Side-chain swaps in a nanobody against a cytochrome c oxidase subunit VIb domain protein

Target, a cytochrome c oxidase subunit VIb-domain-containing protein from Sordariomycetes fungi: MGVLGYFTTSPDDKRKEEVRTGAVAPDRSERKRCWEARDSYFRCLDKHDVIDSVTGEGKTIADRECAAENKVFEQDCATAWVTYFKKFRVAEYQKKKTLERLQKEGANSMSADSAAKR

Starting binder, a 121-residue nanobody: QVQLVETGGGLVQPGGSLRLSCTASGFTFSNSDMHWVRQAPGKGLEWLSGIRSDDGITFYADSVKGRFTISRDNAKNTLYLQMNSLQPDDTAVYFCAKMDKKRPDSDDYYWGQGTQVTVSS

A model of the two together, with the target as the first chain:
Amino acid sequence: MGVLGYFTTSPDDKRKEEVRTGAVAPDRSERKRCWEARDSYFRCLDKHDVIDSVTGEGKTIADRECAAENKVFEQDCATAWVTYFKKFRVAEYQKKKTLERLQKEGANSMSADSAAKR
Amino acid sequence: QVQLVETGGGLVQPGGSLRLSCTASGFTFSNSDMHWVRQAPGKGLEWLSGIRSDDGITFYADSVKGRFTISRDNAKNTLYLQMNSLQPDDTAVYFCAKMDKKRPDSDDYYWGQGTQVTVSS
Repeated sequence: MGVLGYFTTSPDDKRKEEVRTGAVAPDRSERKRCWEARDSYFRCLDKHDVIDSVTGEGKTIADRECAAENKVFEQDCATAWVTYFKKFRVAEYQKKKTLERLQKEGANSMSADSAAKR
Repeated sequence: QVQLVETGGGLVQPGGSLRLSCTASGFTFSNSDMHWVRQAPGKGLEWLSGIRSDDGITFYADSVKGRFTISRDNAKNTLYLQMNSLQPDDTAVYFCAKMDKKRPDSDDYYWGQGTQVTVSS
């Protein structure tokens, strides 16, 4: 941060930083921009077959191939929600893989999973 | 009108425990994904935990995993956070938040007033 914030920061730049750090809550349009940036980042992850962008090889690929999209995502969303959205993506994938495996094993999934949650 | 009211904060010694509650009204609580976040003095907002409405899957930030437990009681419209092994770095205002990923409407993002948690010897 430093002294430079006093001389050159525009009101829009200050607002973005306040939203990113959680100093103020985002308004409706800021939330929409956050979701659009998230989706752009996730589309980039999809193109590179990355599910988990937080750990392991997926993080390495995401940091190399999707850095620009991640920068916009981290700029347009509160930092807290960026973390949540990335974890949410992994959980959704794992849930889908579990349901697919149960259906291939011939289990009667109508009582548990596929009928209830489609 | 959406309302979220956090309670259960207070002063505890390091190593202590607290249970936070968040009572919700003005929306169908059982259909909403719910979260706990905190803001320490002079710091930005930190997401701590979330619980999904449709399958109950829980999520935790690495900083609290193993120490904090999120839960919900849909019959009481109440979200909980059990906090164990509290340390001075856990001192913050704790907020519950509604953010329903399945409803992309800009009005799906709400916060309570917060409850203060102070961990000090």

The site is mostly helical. The target's Trp35, Trp81, Tyr84, Phe85 and Phe88 form an aromatic surface, accompanied by the charged Arg28, Arg31, Arg38, Lys87, Glu92 and Lys95. The binder meets it with its three CDR loops and part of its framework. Numbering is sequential along each chain and follows no antibody scheme.

All structures and outcomes here are computed, so experiments might tell a different story. Each candidate makes one swap in the baseline, the best binder so far, and is compared with it.

Does serine 106 to glycine hurt or help binding?

Result: It is predicted to hurt. In CDR3, Ser106 makes a backbone hydrogen bond to the target's Arg31, while the glycine version has no reliable modelled pose. Glycine can still form backbone bonds, so the cost may come from a floppier loop.

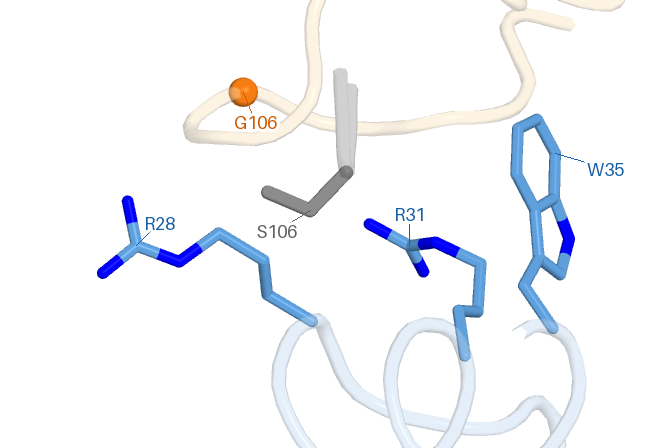
Serine 106 (gray) to glycine (orange), with the target's Arg28, Arg31 and Trp35 in blue. Only one of the repeated predictions is pictured each time, with dashes for its possible hydrogen bonds; some don't hold up in repeat predictions, and the text doesn't count them.

What does proline 104 to glycine do to affinity?

Result: It lowers predicted affinity. Pro104 in CDR3 rests against the target's Trp35, and with glycine the binder's placement is uncertain. Proline provides both a nonpolar ring and a stiff backbone, and losing either could matter.

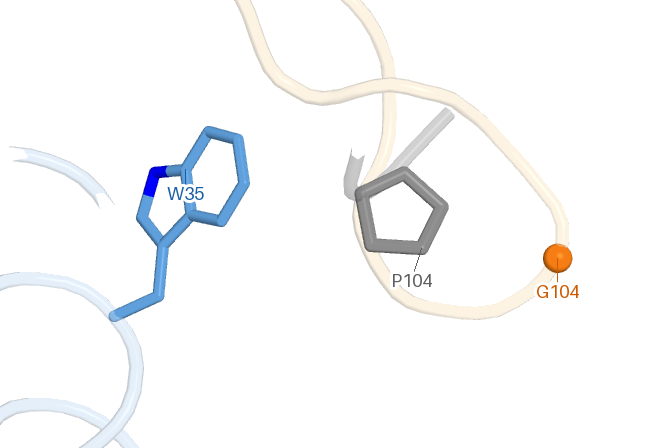
Proline 104 to glycine, laid onto the baseline's pose beside the target's Trp35.

Does aspartate 55 to isoleucine help or harm binding?

Result: It harms modelled binding. Asp55 in CDR2 forms a salt bridge with the target's Lys95, though it also lies near the like-charged Glu92. The candidate yields no dependable structure, but the outcome suggests that the bridge is worth more than relief from that repulsion.

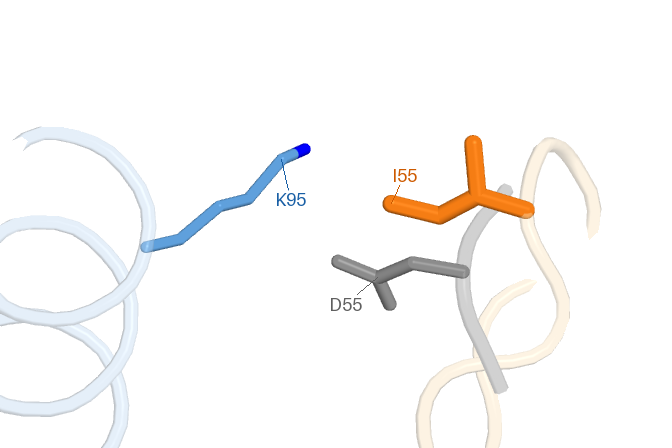
Aspartate 55 to isoleucine, with the target's Lys95.

Does tyrosine 109 to valine hurt or help binding?

Result: It is expected to hurt. Tyr109 in CDR3 lies against the target's Pro26, Arg31 and Trp81 and hydrogen-bonds to Trp81. Valine's contacts are unresolved, but its side chain cannot hydrogen-bond and is probably too short to span those residues.

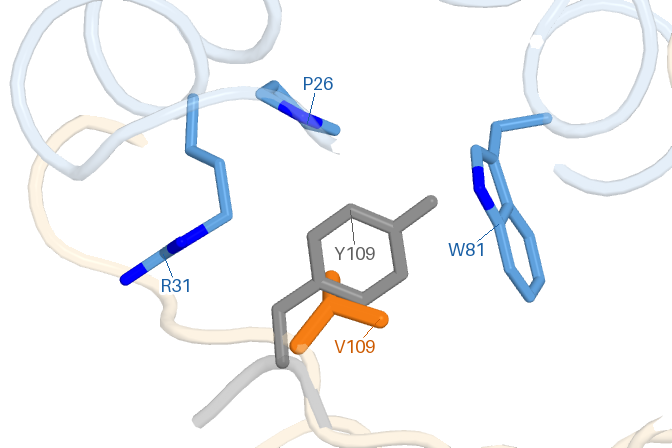
Tyrosine 109 to valine, overlaid on the baseline's pose with the target's Pro26, Arg31 and Trp81.

What does proline 104 to serine do to affinity?

Result: Computed affinity falls. Proline's contact with the target's Trp35 gives way to a complex that cannot be modelled with confidence. Serine, like glycine, lacks the ring, which suggests that a small, more flexible residue is a poor substitute here.

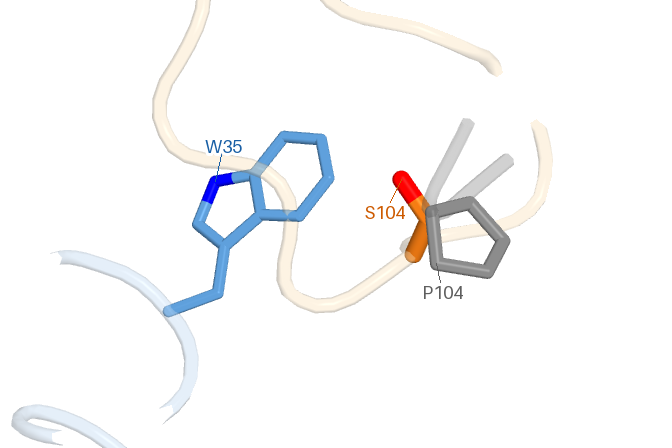
Proline 104 to serine, placed on the baseline's pose next to the target's Trp35.

Does serine 106 to tyrosine help or harm binding?

Result: It is predicted to harm. With no trustworthy pose, it is unclear whether the backbone bond to the target's Arg31 survives. A large ring may be hard to fit where serine sits.

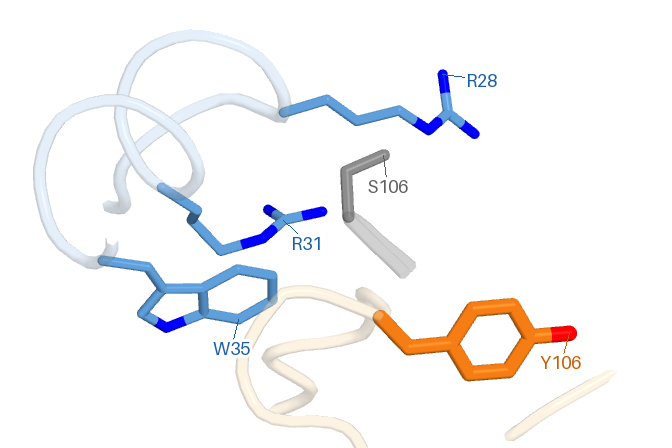
Serine 106 to tyrosine, laid onto the baseline's pose with the target's Arg28, Arg31 and Trp35.

Does methionine 99 to phenylalanine hurt or help binding?

Result: It hurts predicted binding on this baseline. Met99 in CDR3 nestles against the target's Trp81 and Phe85, whereas the candidate has no settled placement. A rigid ring may adapt less readily than methionine in this setting, though the contacts do not establish that.

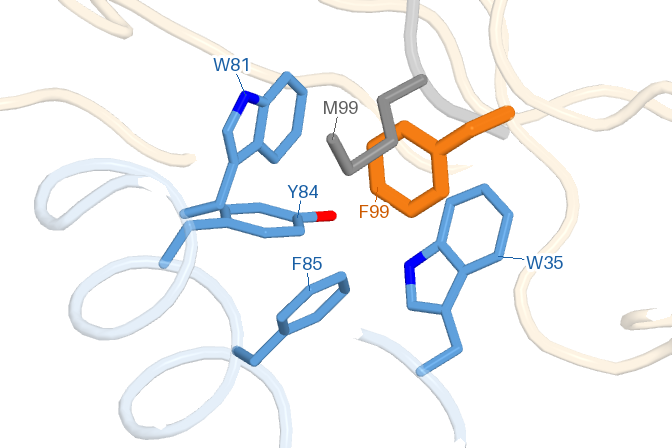
Methionine 99 to phenylalanine, among the target's Trp35, Trp81, Tyr84 and Phe85.

What does aspartate 105 to tyrosine do to affinity?

Result: It lowers modelled affinity. Asp105 in CDR3 only grazes the target's Trp35, and the tyrosine version cannot be positioned reliably. So slight a contact does not explain the loss.

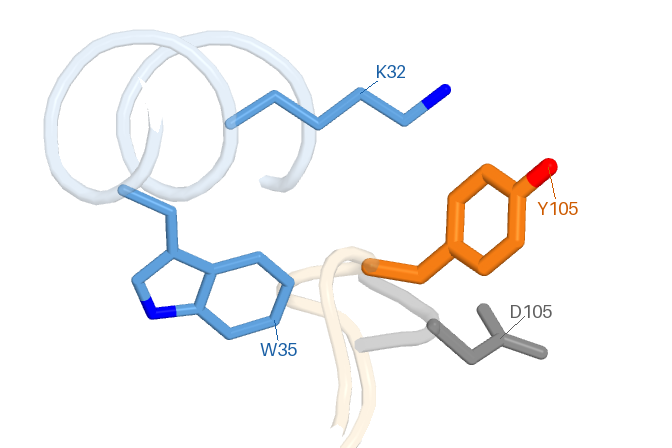
Aspartate 105 to tyrosine, overlaid on the baseline's pose near the target's Lys32 and Trp35.

Does aspartate 105 to leucine help or harm binding?

Result: It is expected to harm. Again there is only a faint contact with the target's Trp35 to lose, and no firm pose afterward. Since leucine and tyrosine both remove a negative charge, aspartate may suit this positive stretch of the target, or it may help shape the loop.

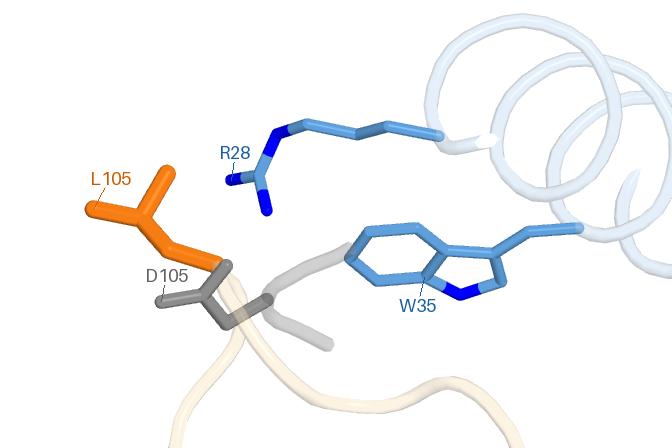
Aspartate 105 to leucine, with the target's Arg28 and Trp35.

Does serine 106 to lysine hurt or help binding?

Result: It hurts computed binding. The pose becomes doubtful, and with it the backbone bond to the target's Arg31. Nearby target arginines could repel lysine, but uncharged glycine and tyrosine also lose, so serine's fit to the loop is the likelier common explanation.

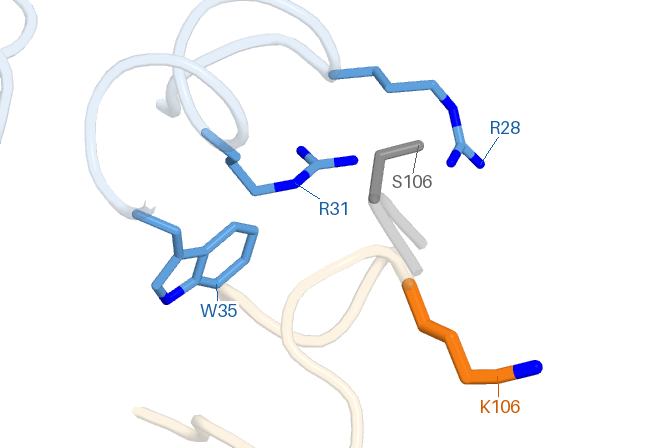
Serine 106 to lysine, beside the target's Arg28, Arg31 and Trp35.

What does histidine 35 to alanine do to affinity?

Result: It lowers predicted affinity sharply. The binder's His35, in CDR1, presses against the target's Trp81 and Tyr84. No convincing complex emerges with alanine, whose methyl group probably leaves a gap against those rings.

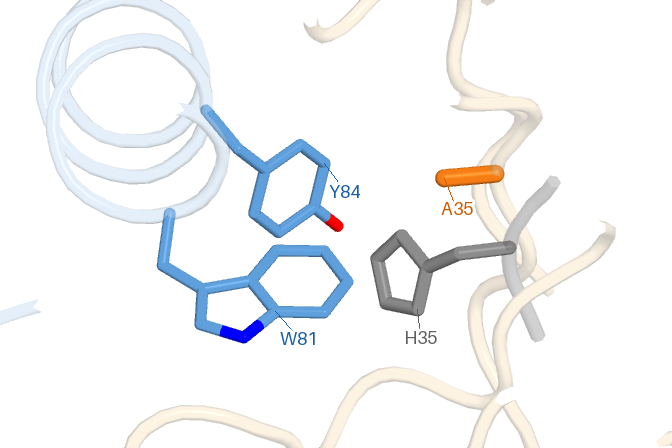
Histidine 35 to alanine, with the target's Trp81 and Tyr84.

Does lysine 101 to phenylalanine help or harm binding?

Result: It is predicted to help, and this candidate becomes the baseline. Lys101 in CDR3 touches the target's Phe88 but puts a positive charge near Arg38. Phe101 lies against the target's Arg38, Phe42, Phe85 and Phe88, with backbone hydrogen bonds to Trp35 and Arg38. The gain plausibly combines less repulsion with broader aromatic contact.

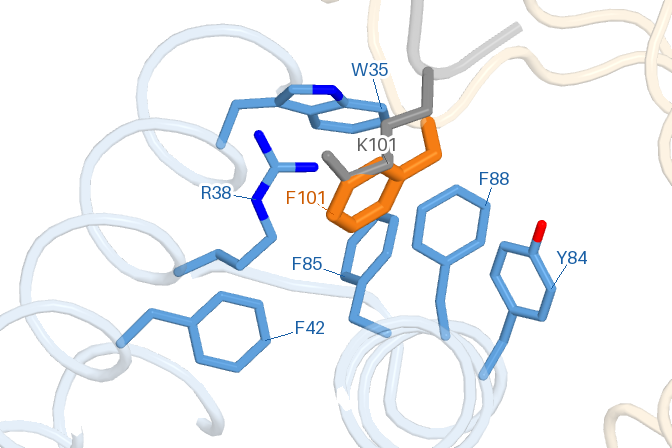
Lysine 101 to phenylalanine, among the target's Trp35, Arg38, Phe42, Tyr84, Phe85 and Phe88.

Does arginine 52 to isoleucine hurt or help binding?

Result: It hurts modelled binding badly. Arg52 in CDR2 leans on the target's Phe88 and forms a salt bridge with Glu92, despite the like charge of Lys95 nearby. The candidate's pose is uncertain, but isoleucine lacks both the charge and the reach that seem useful here.

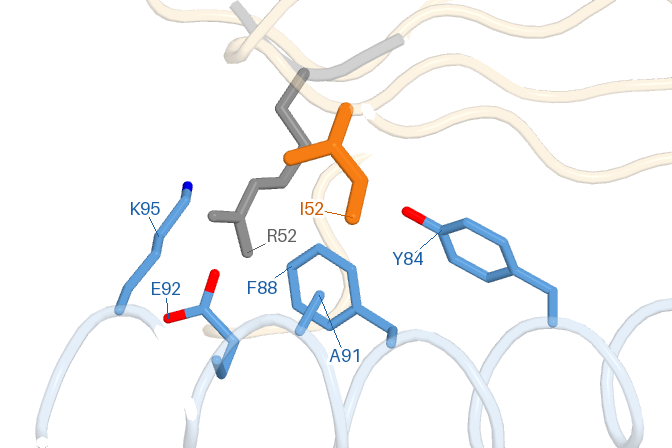
Arginine 52 to isoleucine, with the target's Phe88, Glu92 and Lys95.

What does methionine 99 to arginine do to affinity?

Result: Predicted affinity drops steeply. In the current baseline, Met99 contacts the target's Trp35, Trp81, Tyr84 and Phe85. Arginine gives no dependable pose, and burying its charge among those rings is probably costly.

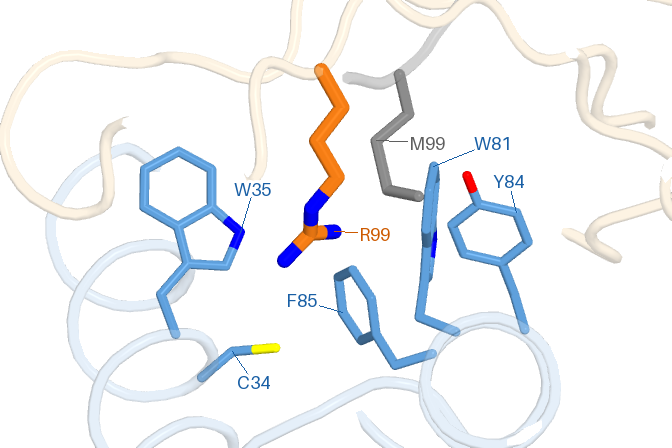
Methionine 99 to arginine, with the target's Trp35, Trp81, Tyr84 and Phe85.

Does aspartate 33 to phenylalanine help or harm binding?

Result: It is expected to harm binding greatly. Asp33 in CDR1 merely brushes the target's Tyr84 and Phe88, and the candidate cannot be placed with confidence. Crowding is possible, but the contacts leave the size of the loss unexplained.

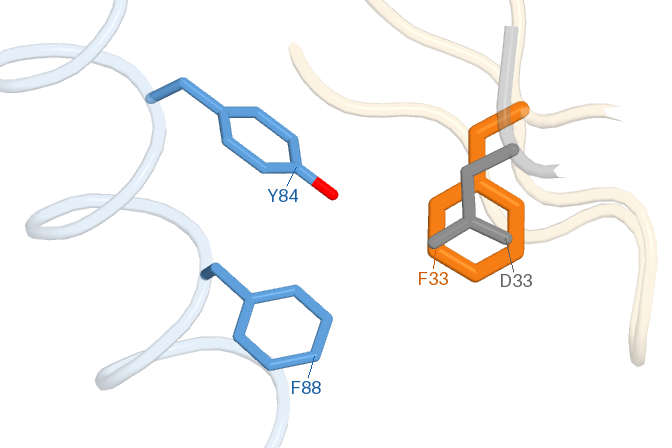
Aspartate 33 to phenylalanine, near the target's Tyr84 and Phe88.

Does phenylalanine 59 to methionine hurt or help binding?

Result: It helps predicted binding greatly, and Met59 joins Phe101 in the baseline. Phe59 in CDR2 contacts the target's Tyr84, Lys87, Phe88 and Ala91, and methionine keeps all but Lys87. Elsewhere, the binder's Ile57 now reaches the target's Lys95, while the binder's Phe101 trades packing against Arg38, Phe42 and Phe88 for Trp81 and Tyr84. Since methionine adds no partner of its own, its flexibility may let the wider interface settle better.

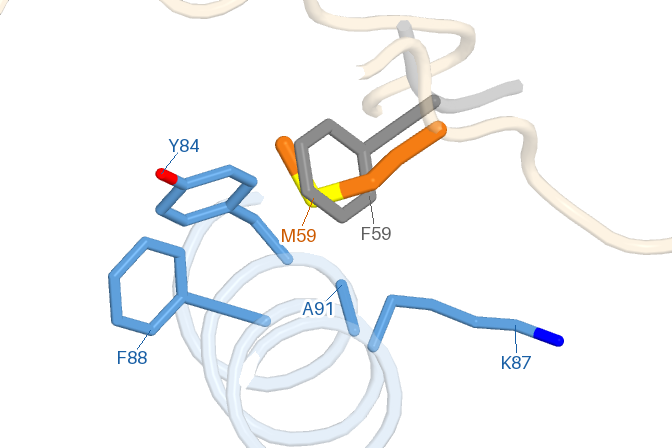
Phenylalanine 59 to methionine, with the target's Tyr84, Lys87, Phe88 and Ala91.

What does tyrosine 109 to phenylalanine do to affinity?

Result: It lowers computed affinity. In this baseline, Tyr109 touches the target's Ala25, Pro26 and Arg31 and hydrogen-bonds to Trp81. Phenylalanine rests against Pro26 and Trp81 but loses the bond and the other contacts. Together with the valine result, this suggests that the hydroxyl matters, through bonding or by positioning the ring.

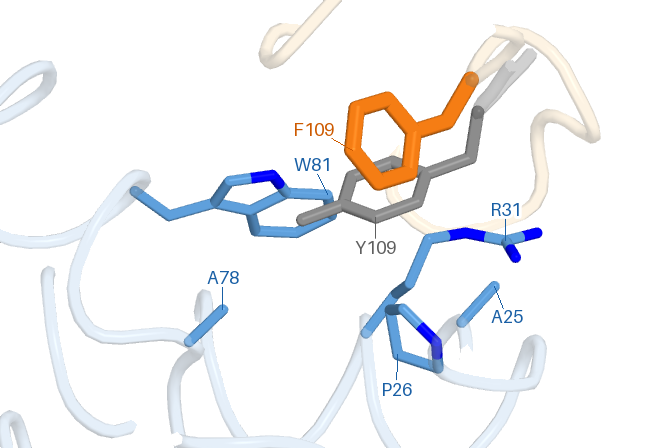
Tyrosine 109 to phenylalanine, beside the target's Ala25, Pro26, Arg31 and Trp81.

Does phenylalanine 101 to tyrosine help or harm binding?

Result: It is predicted to help, and Tyr101 enters the baseline. Phe101 lies against the target's Trp81, Tyr84 and Phe85. Tyrosine gives up Trp81 but regains packing with Arg38 and Phe88 and backbone hydrogen bonds to Trp35 and Arg38. Meanwhile, the binder's Tyr109 loses touch with the target's Ala25. A ring with a polar tip may suit this border between aromatic and charged residues, although no bond from the hydroxyl itself is evident.

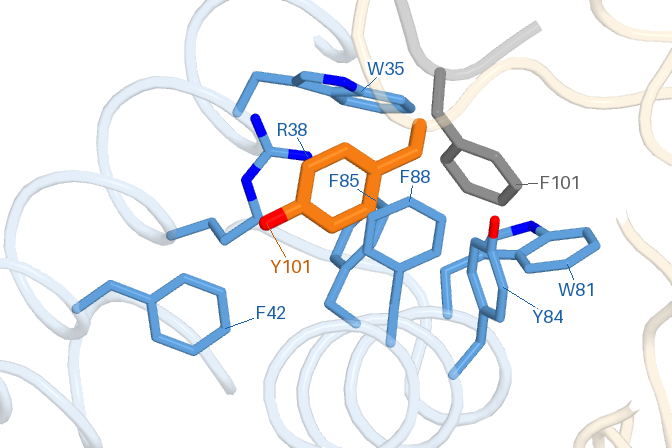
Phenylalanine 101 to tyrosine, among the target's Trp35, Arg38, Trp81, Tyr84, Phe85 and Phe88.

On this baseline, does methionine 99 to phenylalanine hurt or help binding?

Result: Neither, as predicted binding is about the same, and Met99 stays. Both side chains contact the target's Trp35, Trp81, Tyr84 and Phe85, and with the swap the binder's Tyr101 also reaches the target's Phe42. The same swap is unfavorable in the starting binder, so the changes at 59 and 101 appear, between them, to make the ring tolerable.

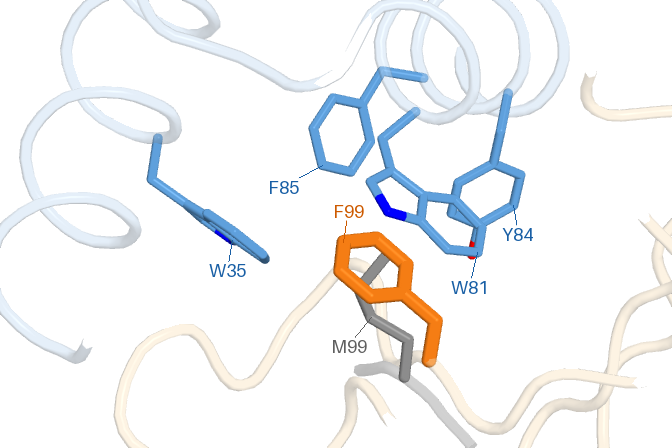
Methionine 99 to phenylalanine, with the target's Trp35, Trp81, Tyr84 and Phe85.

The best design overall differs from the start by phenylalanine 59 to methionine and lysine 101 to tyrosine. Its predicted binding is far better, and its interface is modelled with confidence.

Its sequence: QVQLVETGGGLVQPGGSLRLSCTASGFTFSNSDMHWVRQAPGKGLEWLSGIRSDDGITMYADSVKGRFTISRDNAKNTLYLQMNSLQPDDTAVYFCAKMDYKRPDSDDYYWGQGTQVTVSS

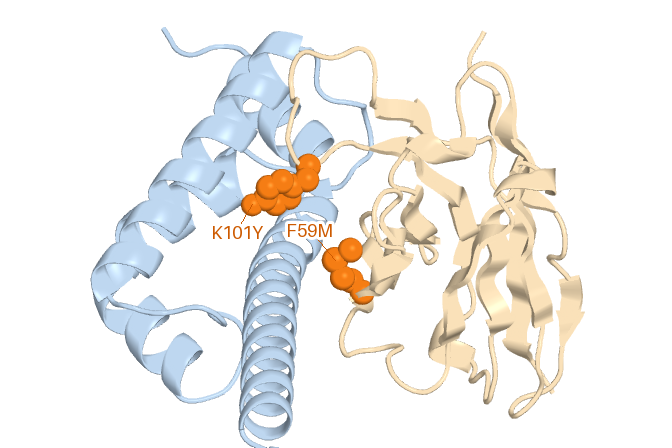
The whole final complex, with the target in pale blue, the binder in pale orange and the changed side chains, Met59 and Tyr101, as orange spheres.

The predictions favor a binder that covers the target's aromatic surface with well-fitted, uncharged side chains. On the binder, that means histidine at 35, flexible methionine at 59, methionine at 99 (phenylalanine matches it only in the later setting) and an aromatic ring at 101, preferably tyrosine. The binder's framework Leu45 and Trp47 also make contact, though no candidate tests them.

Around that core, the predictions favor complementary charges, with the binder's Arg52 facing the target's Glu92 and its Asp55 facing Lys95. Salt bridges from the binder's Asp62 and Asp107 to the target's Lys87 and Arg28 persist but are untested. CDR3 fares best keeping Pro104, Asp105, Ser106 and Tyr109, hydroxyl included.

The swaps to avoid, by these predictions, put positive charge at binder positions 99 or 101, shrink His35 or Tyr109, remove the charges at 52 or 55, or place glycine at 104 or 106. Bulky replacements for the binder's Asp33, Asp105 and Ser106 are also disfavored, even though those side chains make little contact with the target.